User: The target is a bacterial pyridoxamine 5'-phosphate oxidase N-terminal domain-containing protein.

Target sequence: MAGIAAEARSLVRLSTKGTLATLEAPSGAPYASLITLATEVDGSPIFLISTLARHTRNLVADPRAAILLDGTGLGGPGGGDPLQGARLTLSGRAERTDDPAARRRFLARQAQAAFYADFPDFSFWRLEIEAPISSAASAASSTYRRRTCWSRSRARRASWRLRTASSRTTRTMPPPSLSMRKSSAVWRLIRRHPLWLMSGLDPLGCDLVRGTEALRIDFRGRIHTPQDARKELVRLVDEARATLGSA

Starting binder sequence: MTEEERRRIAESARHNEKVILGDLKDLFGENASDEEYREAAAAISRRMLILFIELYEESRRRR

Here is the predicted structure of the unmutated complex.
Amino acid sequence: MAGIAAEARSLVRLSTKGTLATLEAPSGAPYASLITLATEVDGSPIFLISTLARHTRNLVADPRAAILLDGTGLGGPGGGDPLQGARLTLSGRAERTDDPAARRRFLARQAQAAFYADFPDFSFWRLEIEAPISSAASAASSTYRRRTCWSRSRARRASWRLRTASSRTTRTMPPPSLSMRKSSAVWRLIRRHPLWLMSGLDPLGCDLVRGTEALRIDFRGRIHTPQDARKELVRLVDEARATLGSA
Amino acid sequence: MTEEERRRIAESARHNEKVILGDLKDLFGENASDEEYREAAAAISRRMLILFIELYEESRRRR
């Protein structure tokens, strides 16, 4: 059973858009806007915004920001209650980035942005996460500790693993707020609508996109080498092929 | 499979290989050779390509 940190990582990787909260200058009044998203390998949100937009002017004046990720529409049967599903607020400071990895990963996730990504008024930004906050649809509100959820270390990129992974499931677990698909269920969706594109890979899984739809395939464990990634992804594909052949 | 379907599948394989290669290098940096990165990305992308071909052939049989 996935823990709270795993649910947060899944929501981050599955989200293709979010609500960006910024502060108006000079009043400090809140302002909210919708943005499309990708993530760095370490899970930090990436977005592409224009200097002509109010939220961009706000961030230049005051970099404090939050992004609400809304998982209420990410699947699951019987989605009648609009507040059913996981939600996550990521808080921190937004900064411009020239990192080629941010551009590569954003465009792999948001292919239509290639049309305008090179316009002079657009730039890539990332949220440097300082205090993630989670709000679950099941009446329970959860706040992830920032040092147990994501690492900002670019050199390692694998340091965000949950510190309590060795203590595993012995702690009390809150009710799950996000419906997690098993690997076989994800592969059946891929079979029904083939030709998903990979939009990213990280130590715990890989992300797929088809238009505005996203899927995630989790690894059995953390990869540590390119050979680990090769073996794990080949195994996952071969399992999917066996399922197809048995149908 | 049509020529257009074949082209789209080949393009997806090239795309996937580039994404995998980029992220593997970002993750592991100098801890492996360029050849090791390329071999891993190619092996994964080729296996995905085979799967997509099989899925397209399956969908054609349903017509």
């Amino acid at each position: 059973m996935a823990g709270i940190a795993a649910e947060a990582r899944s929501l981050v990787r599955l989200s293709t858009k979010g609500t960006l909260a910024t502060l108006e200058a000079p009043s400090g009044a809140p302002y909210a806007s919708l943005i499309t998203l990708a993530t760095e390998v370490d899970g930090s949100p990436i977005f592409l915004i224009s200097t002509l937009a109010r939220h961009t002017r706000n961030l230049v004046a005051d970099p404090r920001a939050a992004i609400l990720l809304d998982g209420t529409g990410l699947g699951g049967p019987g989605g009648g209650d609009p507040l059913q599903g996981a939600r996550l607020t990521l808080s921190g400071r937004a900064e411009r980035t020239d990192d080629p990895a941010a551009r590569r990963r954003f465009l792999a996730r948001q292919a239509q942005a290639a049309f305008y990504a090179d316009f002079p008024d657009f730039s890539f930004w990332r949220l440097e996460i300082e205090a993630p906050i989670s709000s679950a649809a099941s009446a329970a509100s959860s706040t992830y500790r920032r040092r147990t959820c994501w690492s900002r270390s670019r050199a390692r990129r694998a340091s965000w693993r949950l510190r309590t992974a060795s203590s595993r499931t012995t702690r009390t677990m809150p009710p799950p707020s996000l419906s997690m698909r098993k690997s076989s269920a994800v592969w059946r969706l891929i079979r029904r609508h083939p030709l998903w594109l990979m939009s990213g890979l990280d130590p715990l899984g890989c992300d797929l996109v088809r238009g505005t739809e996203a899927l995630r395939i989790d690894f059995r464990g953390r990869i540590h080498t390119p050979q680990d990634a090769r073996k794990e992804l080949v195994r996952l594909v071969d399992e999917a092929r066996a399922t197809l052949g048995s149908a | 499979m049509t020529e257009e379907e074949r082209r789209r599948i080949a393009e997806s394989a090239r795309h996937n290989e580039k994404v995998i290669l980029g992220d593997l290098k970002d993750l592991f940096g100098e801890n492996a050779s360029d050849e090791e990165y390329r071999e891993a990305a190619a092996a994964i992308s080729r296996r995905m390509l085979i799967l997509f071909i099989e899925l397209y052939e399956e969908s054609r049989r349903r017509r």

Reply: All structures and outcomes here are computed rather than measured, with each edit's effect inferred from a predicted interface.

User: Say whether D23F/F52L raises binding.

Reply: It doesn't; predicted binding is flat, and the baseline stays. The binder's Asp23 forms salt bridges with target Arg104 and Arg105 and a hydrogen bond to the Leu201 backbone. Phe23 trades these for broader contact reaching Ala108 and Met198 through Leu201, which may compensate. Binder Leu52 meets target Leu195, as Phe52 does.

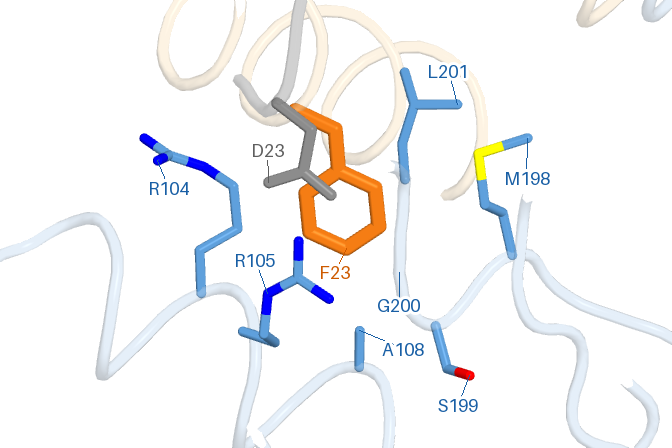
D23F near target Arg104, Arg105 and Leu201, with the old side chain gray, the new one orange and target residues blue. The close-ups each come from a single predicted structure, whose polar contacts are dashed; a bond that most other predictions lack is treated as absent in the text.

User: So if I introduce D26V/L55K, does binding go down?

Reply: Yes, it is predicted to drop. Binder Val26 touches target Val41 but loses Asp26's salt bridge to Arg104. On the binder's second helix, Leu55 rests against target Ile190, Arg191, Pro194 and Leu244. Lys55 hydrogen-bonds to the Arg191 backbone, but gives up Ile190 and Pro194 and brings two positive charges together. Either edit could be responsible.

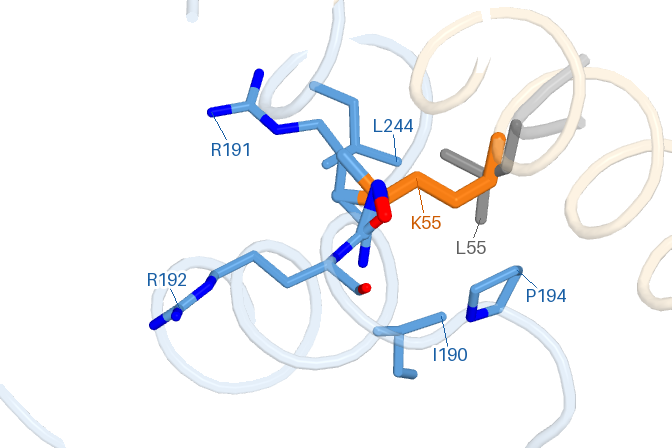
L55K with target Ile190, Arg191, Pro194 and Leu244.

User: Were the binder to carry L27I/A43G, how would it fare relative to the baseline?

Reply: Likely on par, so neither edit is kept. Binder Ile27 preserves Leu27's contacts with target Val41, Asp202 and Pro203 and adds Leu201, suggesting that a similarly sized hydrophobic residue serves. Binder Gly43 nearly loses Ala43's contact with target Arg230, at no evident cost.

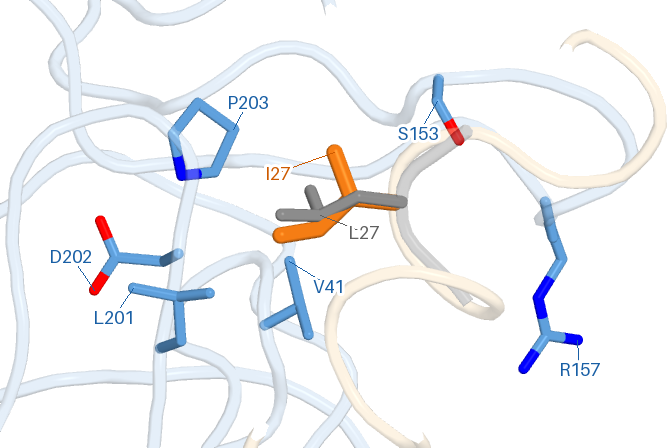
L27I with target Val41, Leu201, Asp202 and Pro203.

User: Say whether L27V/L55V raises binding.

Reply: It doesn't; it lowers predicted binding. Binder Val27 holds target Val41 and Pro203 but loses Asp202, while binder Val55 retains only target Arg191. Valine is a carbon shorter than leucine, and probably reaches too little of the target at one or both sites.

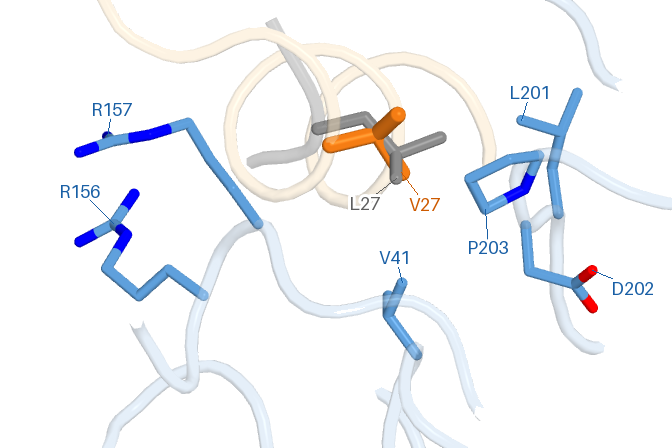
L27V with target Val41, Asp202 and Pro203.

User: If I introduce L27E/L51I, does binding go down?

Reply: Yes, it drops sharply in the prediction. Binder Glu27 puts a carboxylate against the target's nonpolar Val41 and Pro203 and loses contact with the acidic Asp202, plausibly a poor setting for negative charge. Binder Ile51 keeps target Trp187 but exchanges Val237 for Ala240. The salt bridge from binder Arg47 to target Asp238 also disappears, so the damage may be shared.

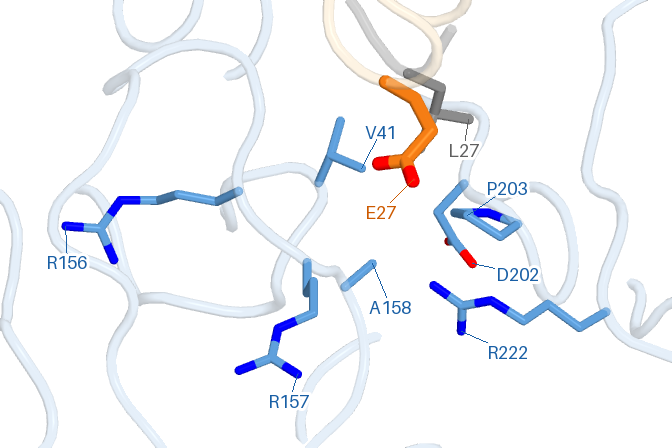
L27E with target Val41, Asp202 and Pro203.

User: How would a binder carrying S59Y/R63Q fare?

Reply: Likely better, and it becomes the baseline. Near the end of the binder's second helix, Ser59 has no lasting target contact, whereas Tyr59 reaches target Arg192. Binder position 63 has none with either residue. The ring extending the interface is the more apparent explanation, though removing Arg63's charge could also help against this arginine-rich target.

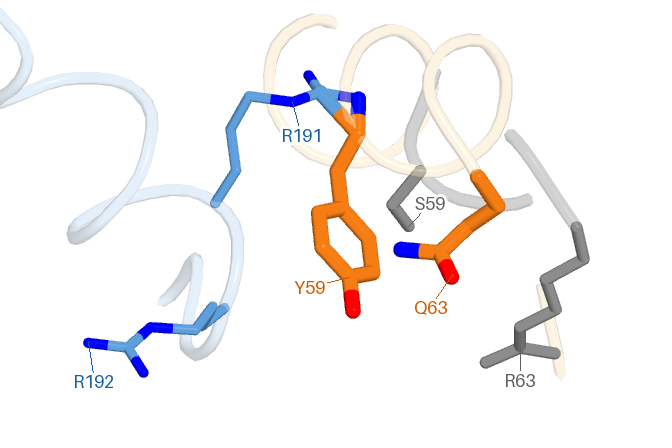
S59Y and R63Q, with target Arg191 and Arg192.

User: Say whether A40D/E54I raises binding.

Reply: It doesn't; modelled binding falls. Binder Ile54 still touches target Arg241 but cannot make Glu54's salt bridge to it. Binder Asp40 meets target Pro226 as Ala40 does, now setting a charge against a nonpolar ring. Both are plausible costs.

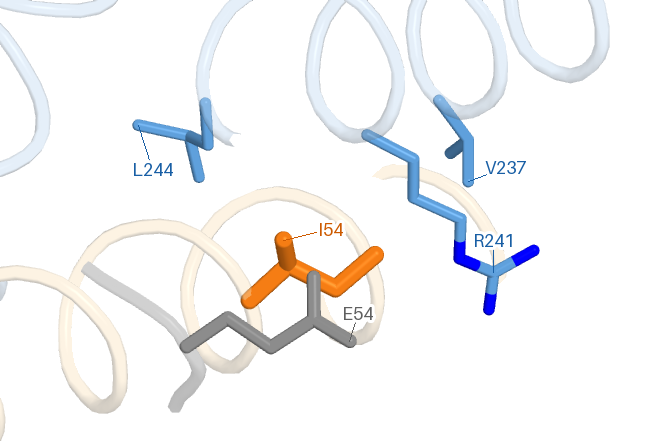
E54I with target Val237, Arg241 and Leu244.

User: So with I20A/F28L, does binding go down?

Reply: Yes, a drop is predicted. Both edits shrink hydrophobic side chains on the binder's first helix. Ile20 lies against target Met198, which Ala20 only grazes. Phe28 spans the target from Ile223 to Pro226, and Leu28 misses Ile223. The reduced nonpolar contact probably accounts for the loss.

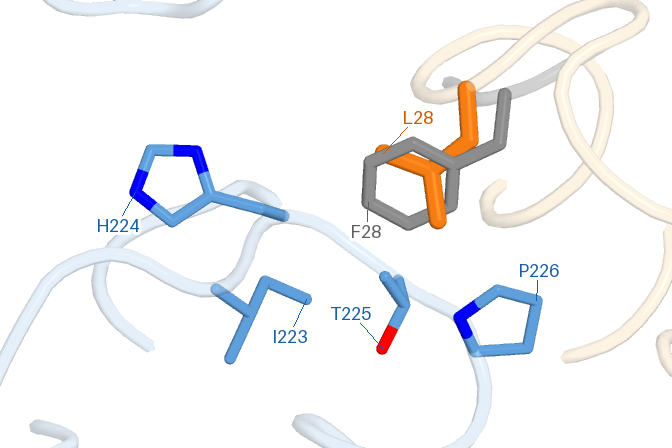
F28L with target Ile223, His224, Thr225 and Pro226.

User: Were the binder to carry L24V/A43D, how would it compare?

Reply: Likely far worse. Binder Leu24 bridges target Leu201 and Pro226, and Val24 scarcely reaches either. Binder Asp43 gains a salt bridge to target Arg230, but the binder shifts position and its Ala32 and Tyr37 leave Pro226. The new charge pair apparently cannot offset this, though which edit drives the shift is unclear.

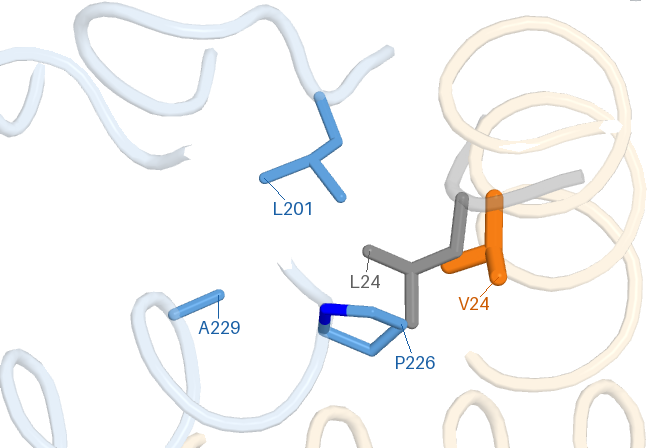
L24V with target Leu201, Pro226 and Ala229.

User: Say whether E36F/R47I raises binding.

Reply: It doesn't; it lowers computed binding. Binder Arg47 runs along target Val234 and Val237 and pairs with Asp238. Ile47 loses all three and touches Arg230 and Leu233 instead. Binder Phe36 reaches target Pro226, where Glu36 only brushes Gln227, but binder Ala32 and Ala40 lose their contact with that proline. The ring may merely displace existing contacts.

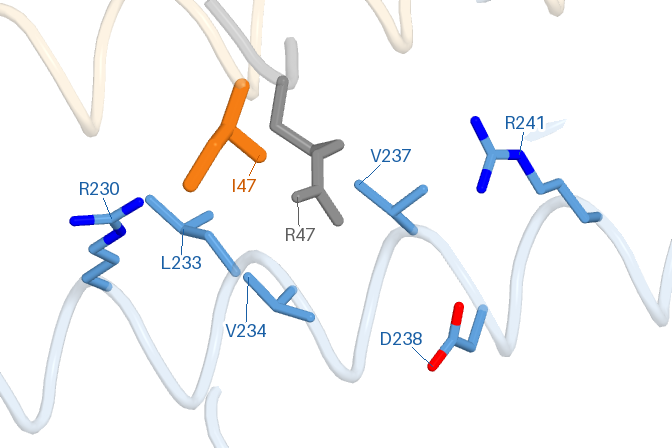
R47I with target Arg230, Leu233, Val234, Val237 and Asp238.

User: If I introduce L27M/F52Q, does binding go down?

Reply: No, predicted binding goes up, and both edits join the baseline. Binder Met27 keeps Leu27's three partners and adds target Leu201 and Ile223, so its longer, flexible chain seems to fill the site more fully. Binder Phe52, which in the preceding baseline touches target Trp196, gives way to a glutamine that meets Leu195 and hydrogen-bonds to the Pro194 backbone. The gain could come from either.

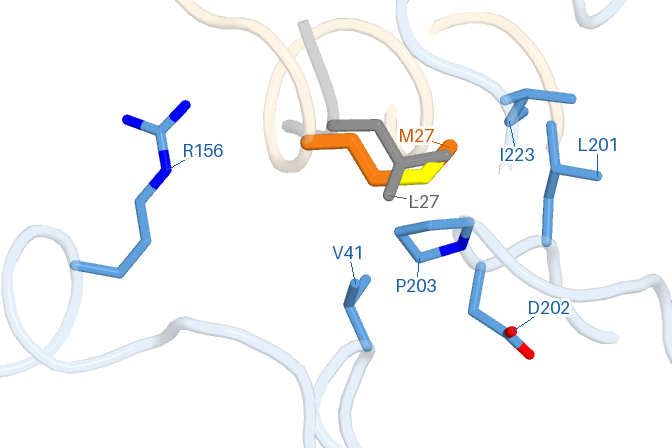
L27M with target Val41, Leu201, Asp202, Pro203 and Ile223.

User: How would the binder fare with Y56I/E58D?

Reply: Likely on par with the baseline, which stays. Binder Tyr56 touches target His193 and Pro194, while Ile56 touches Pro194 and Leu195. Binder Asp58 keeps Glu58's contact with target Leu244 and adds a salt bridge to Arg191. That pair brings no net benefit, perhaps because this end of the interface is exposed to water.

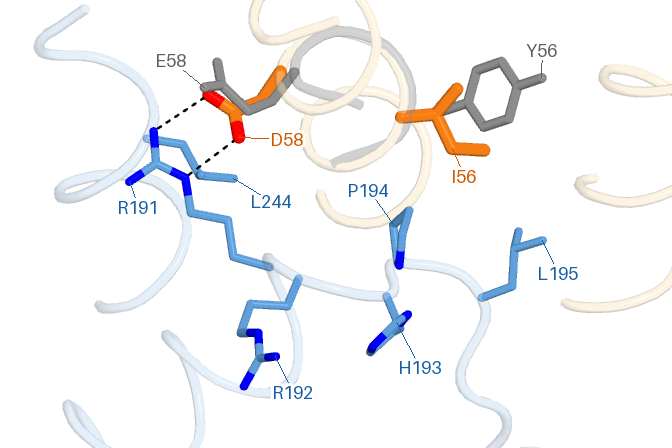
E58D and Y56I, with target Arg191, His193, Pro194, Leu195 and Leu244.

User: Say whether F28L/E54R raises binding.

Reply: It doesn't; predicted binding declines. Binder Leu28 again loses target Ile223, though it picks up Pro226. Binder Arg54 replaces the salt bridge to target Arg241 with a like charge nearby. This echoes the earlier losses involving both positions, although neither is changed alone.

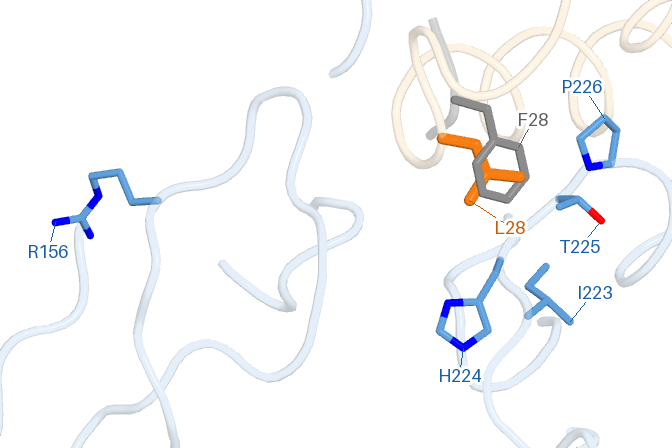
F28L with target Ile223, His224, Thr225 and Pro226.

User: So if I introduce K25R/I44R, does binding go down?

Reply: No, it holds steady in the model, and the baseline is unchanged. Binder position 25 stays clear of the target. Binder Ile44 touches target Arg230 and Leu233, while Arg44 lies along Leu233, Val234 and Val237, its carbon chain presumably standing in for isoleucine. Binder Arg47 loses its salt bridge to target Asp238, so that pair looks dispensable here.

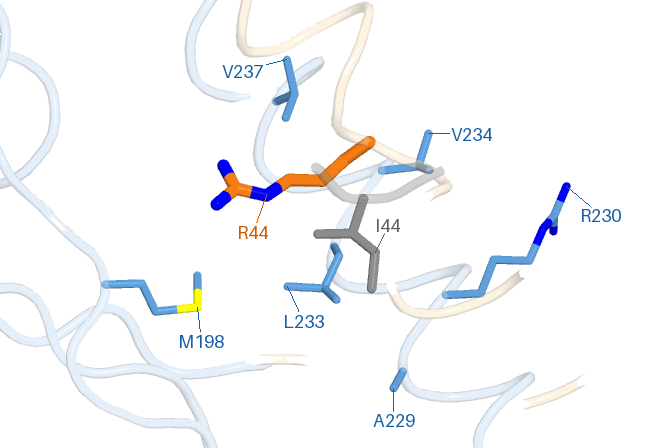
I44R with target Arg230, Leu233, Val234 and Val237.

User: Were the binder to carry H15F/F28R, how would it fare?

Reply: Likely worse than the baseline. Binder Phe15 keeps His15's contacts with target Ala108 and Leu197, but its ring cannot supply the hydrogen bond to the Met198 backbone. Binder Arg28 abandons target Ile223, His224 and Thr225 and only skims Trp150 and Arg154. Emptying that site is probably costly, and the lost hydrogen bond may add to it.

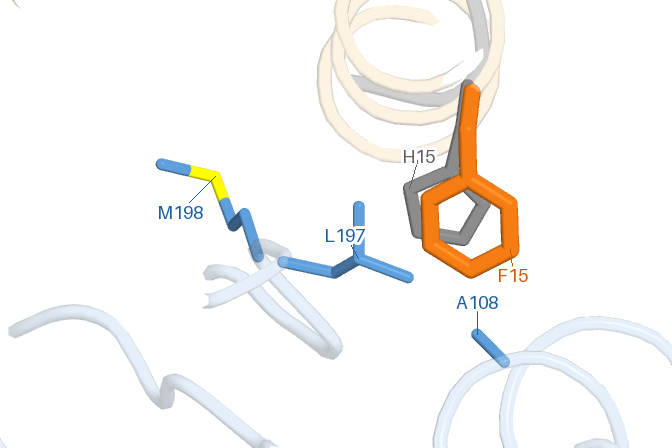
H15F with target Ala108, Leu197 and Met198.

User: Say whether D23Q/Y59E raises binding.

Reply: It doesn't; binding is expected to weaken. Binder Gln23 hydrogen-bonds to target Arg105 and the Ser199 and Leu201 backbones, but lacks Asp23's two salt bridges. Binder Glu59 pairs with target Arg210, leaving the stretch from Arg192 to Pro194 that Tyr59 covers in the baseline. Since the Phe23 design holds level without those bridges, losing the tyrosine may matter more, though that is uncertain.

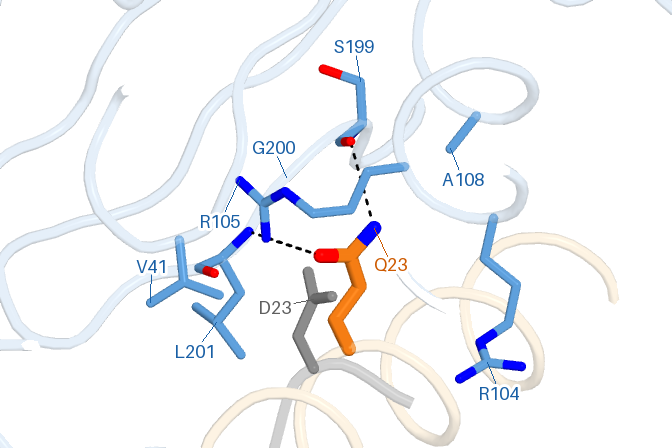
D23Q with target Arg104, Arg105, Ser199 and Leu201.

User: With E36Q/A43V, does binding go down?

Reply: Yes, the predictions show a drop, which the direct contacts don't explain well. Binder position 36 is marginal either way, and binder Val43 touches target Arg230 just as Ala43 does. Farther along, binder Leu51 loses target Ala240 and Arg241, so the branched valine may alter how the helix sits.

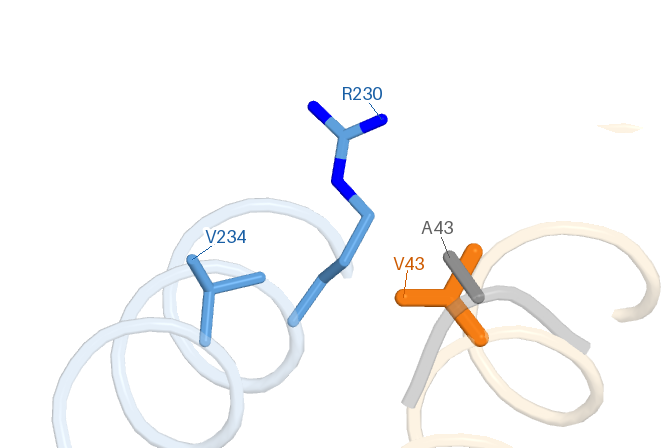
A43V with target Arg230 and Val234.

User: And how would a binder carrying A40Q/L55Y compare?

Reply: Likely on par, so it isn't carried forward. Binder Gln40 keeps target Pro226, adds Gln227 and hydrogen-bonds to Arg230. Binder Tyr55 reaches target Ile190, Arg191 and Leu244, where this baseline's Leu55 holds only Leu244. However, the salt bridge from binder Asp26 to target Arg104 and the hydrogen bond from binder Gln52 to target Pro194 vanish, possibly cancelling the gains.

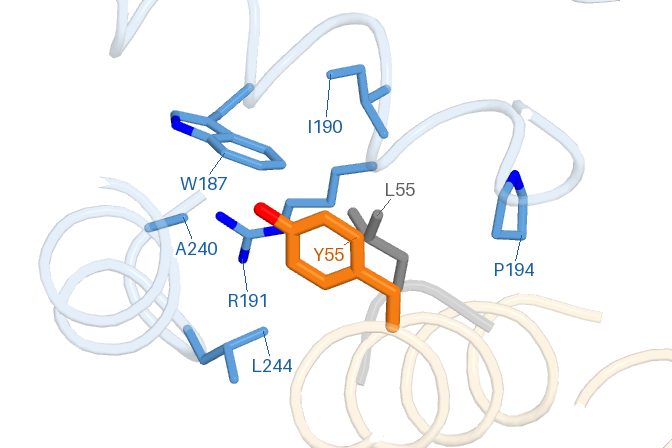
L55Y with target Ile190, Arg191, Pro194 and Leu244.

User: Which design is best overall?

Reply: The baseline carrying L27M/F52Q/S59Y/R63Q, which is predicted to bind better than the start, with a confidently modelled interface.

Final binder sequence: MTEEERRRIAESARHNEKVILGDLKDMFGENASDEEYREAAAAISRRMLILQIELYEEYRRRQ

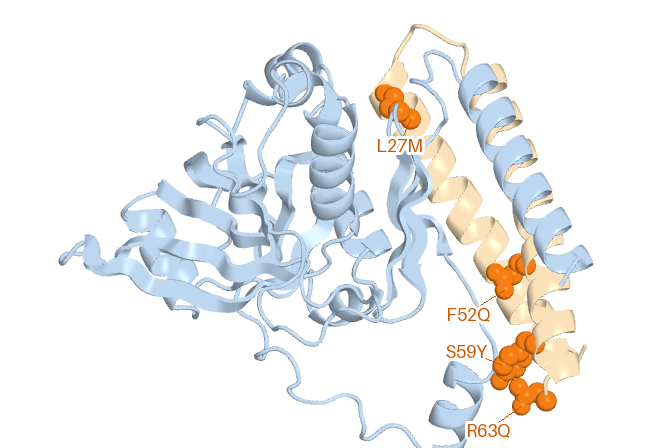
The final complex, with the target pale blue, the binder pale orange and side chains that differ from the start as orange spheres.

User: What does this target want from a binder?

Reply: Every step pairs two edits, so preferences at single positions are inferences. On the binder's first helix, the predictions favor substantial hydrophobic side chains: Ile20 against target Met198, Leu24 between target Leu201 and Pro226, Met27 among target Val41, Pro203 and Ile223, and Phe28 along target Ile223 to Thr225. They also favor keeping binder His15 for its hydrogen bond to the target backbone, and binder Asp23 and Asp26 facing target Arg104 and Arg105, although phenylalanine appears tolerated at 23.

On the binder's second helix, they favor a small residue at 43, Arg47 along target Val234 and Val237, Leu51 against target Val237 and Ala240, and Glu54 opposite target Arg241. Beside the target's loop from Arg192 to Leu195, they favor Gln52 as a hydrogen-bond donor and Tyr59 as a broad ring. Leucine or tyrosine suits binder position 55, next to target Leu244.

The predictions argue against shortening the binder's side chains at 20, 24, 27, 28 or 55, putting charge at 27 or 28, and placing positive residues at 54 or 55 beside target arginines. They give little reason to add a salt bridge at the expense of existing nonpolar contact.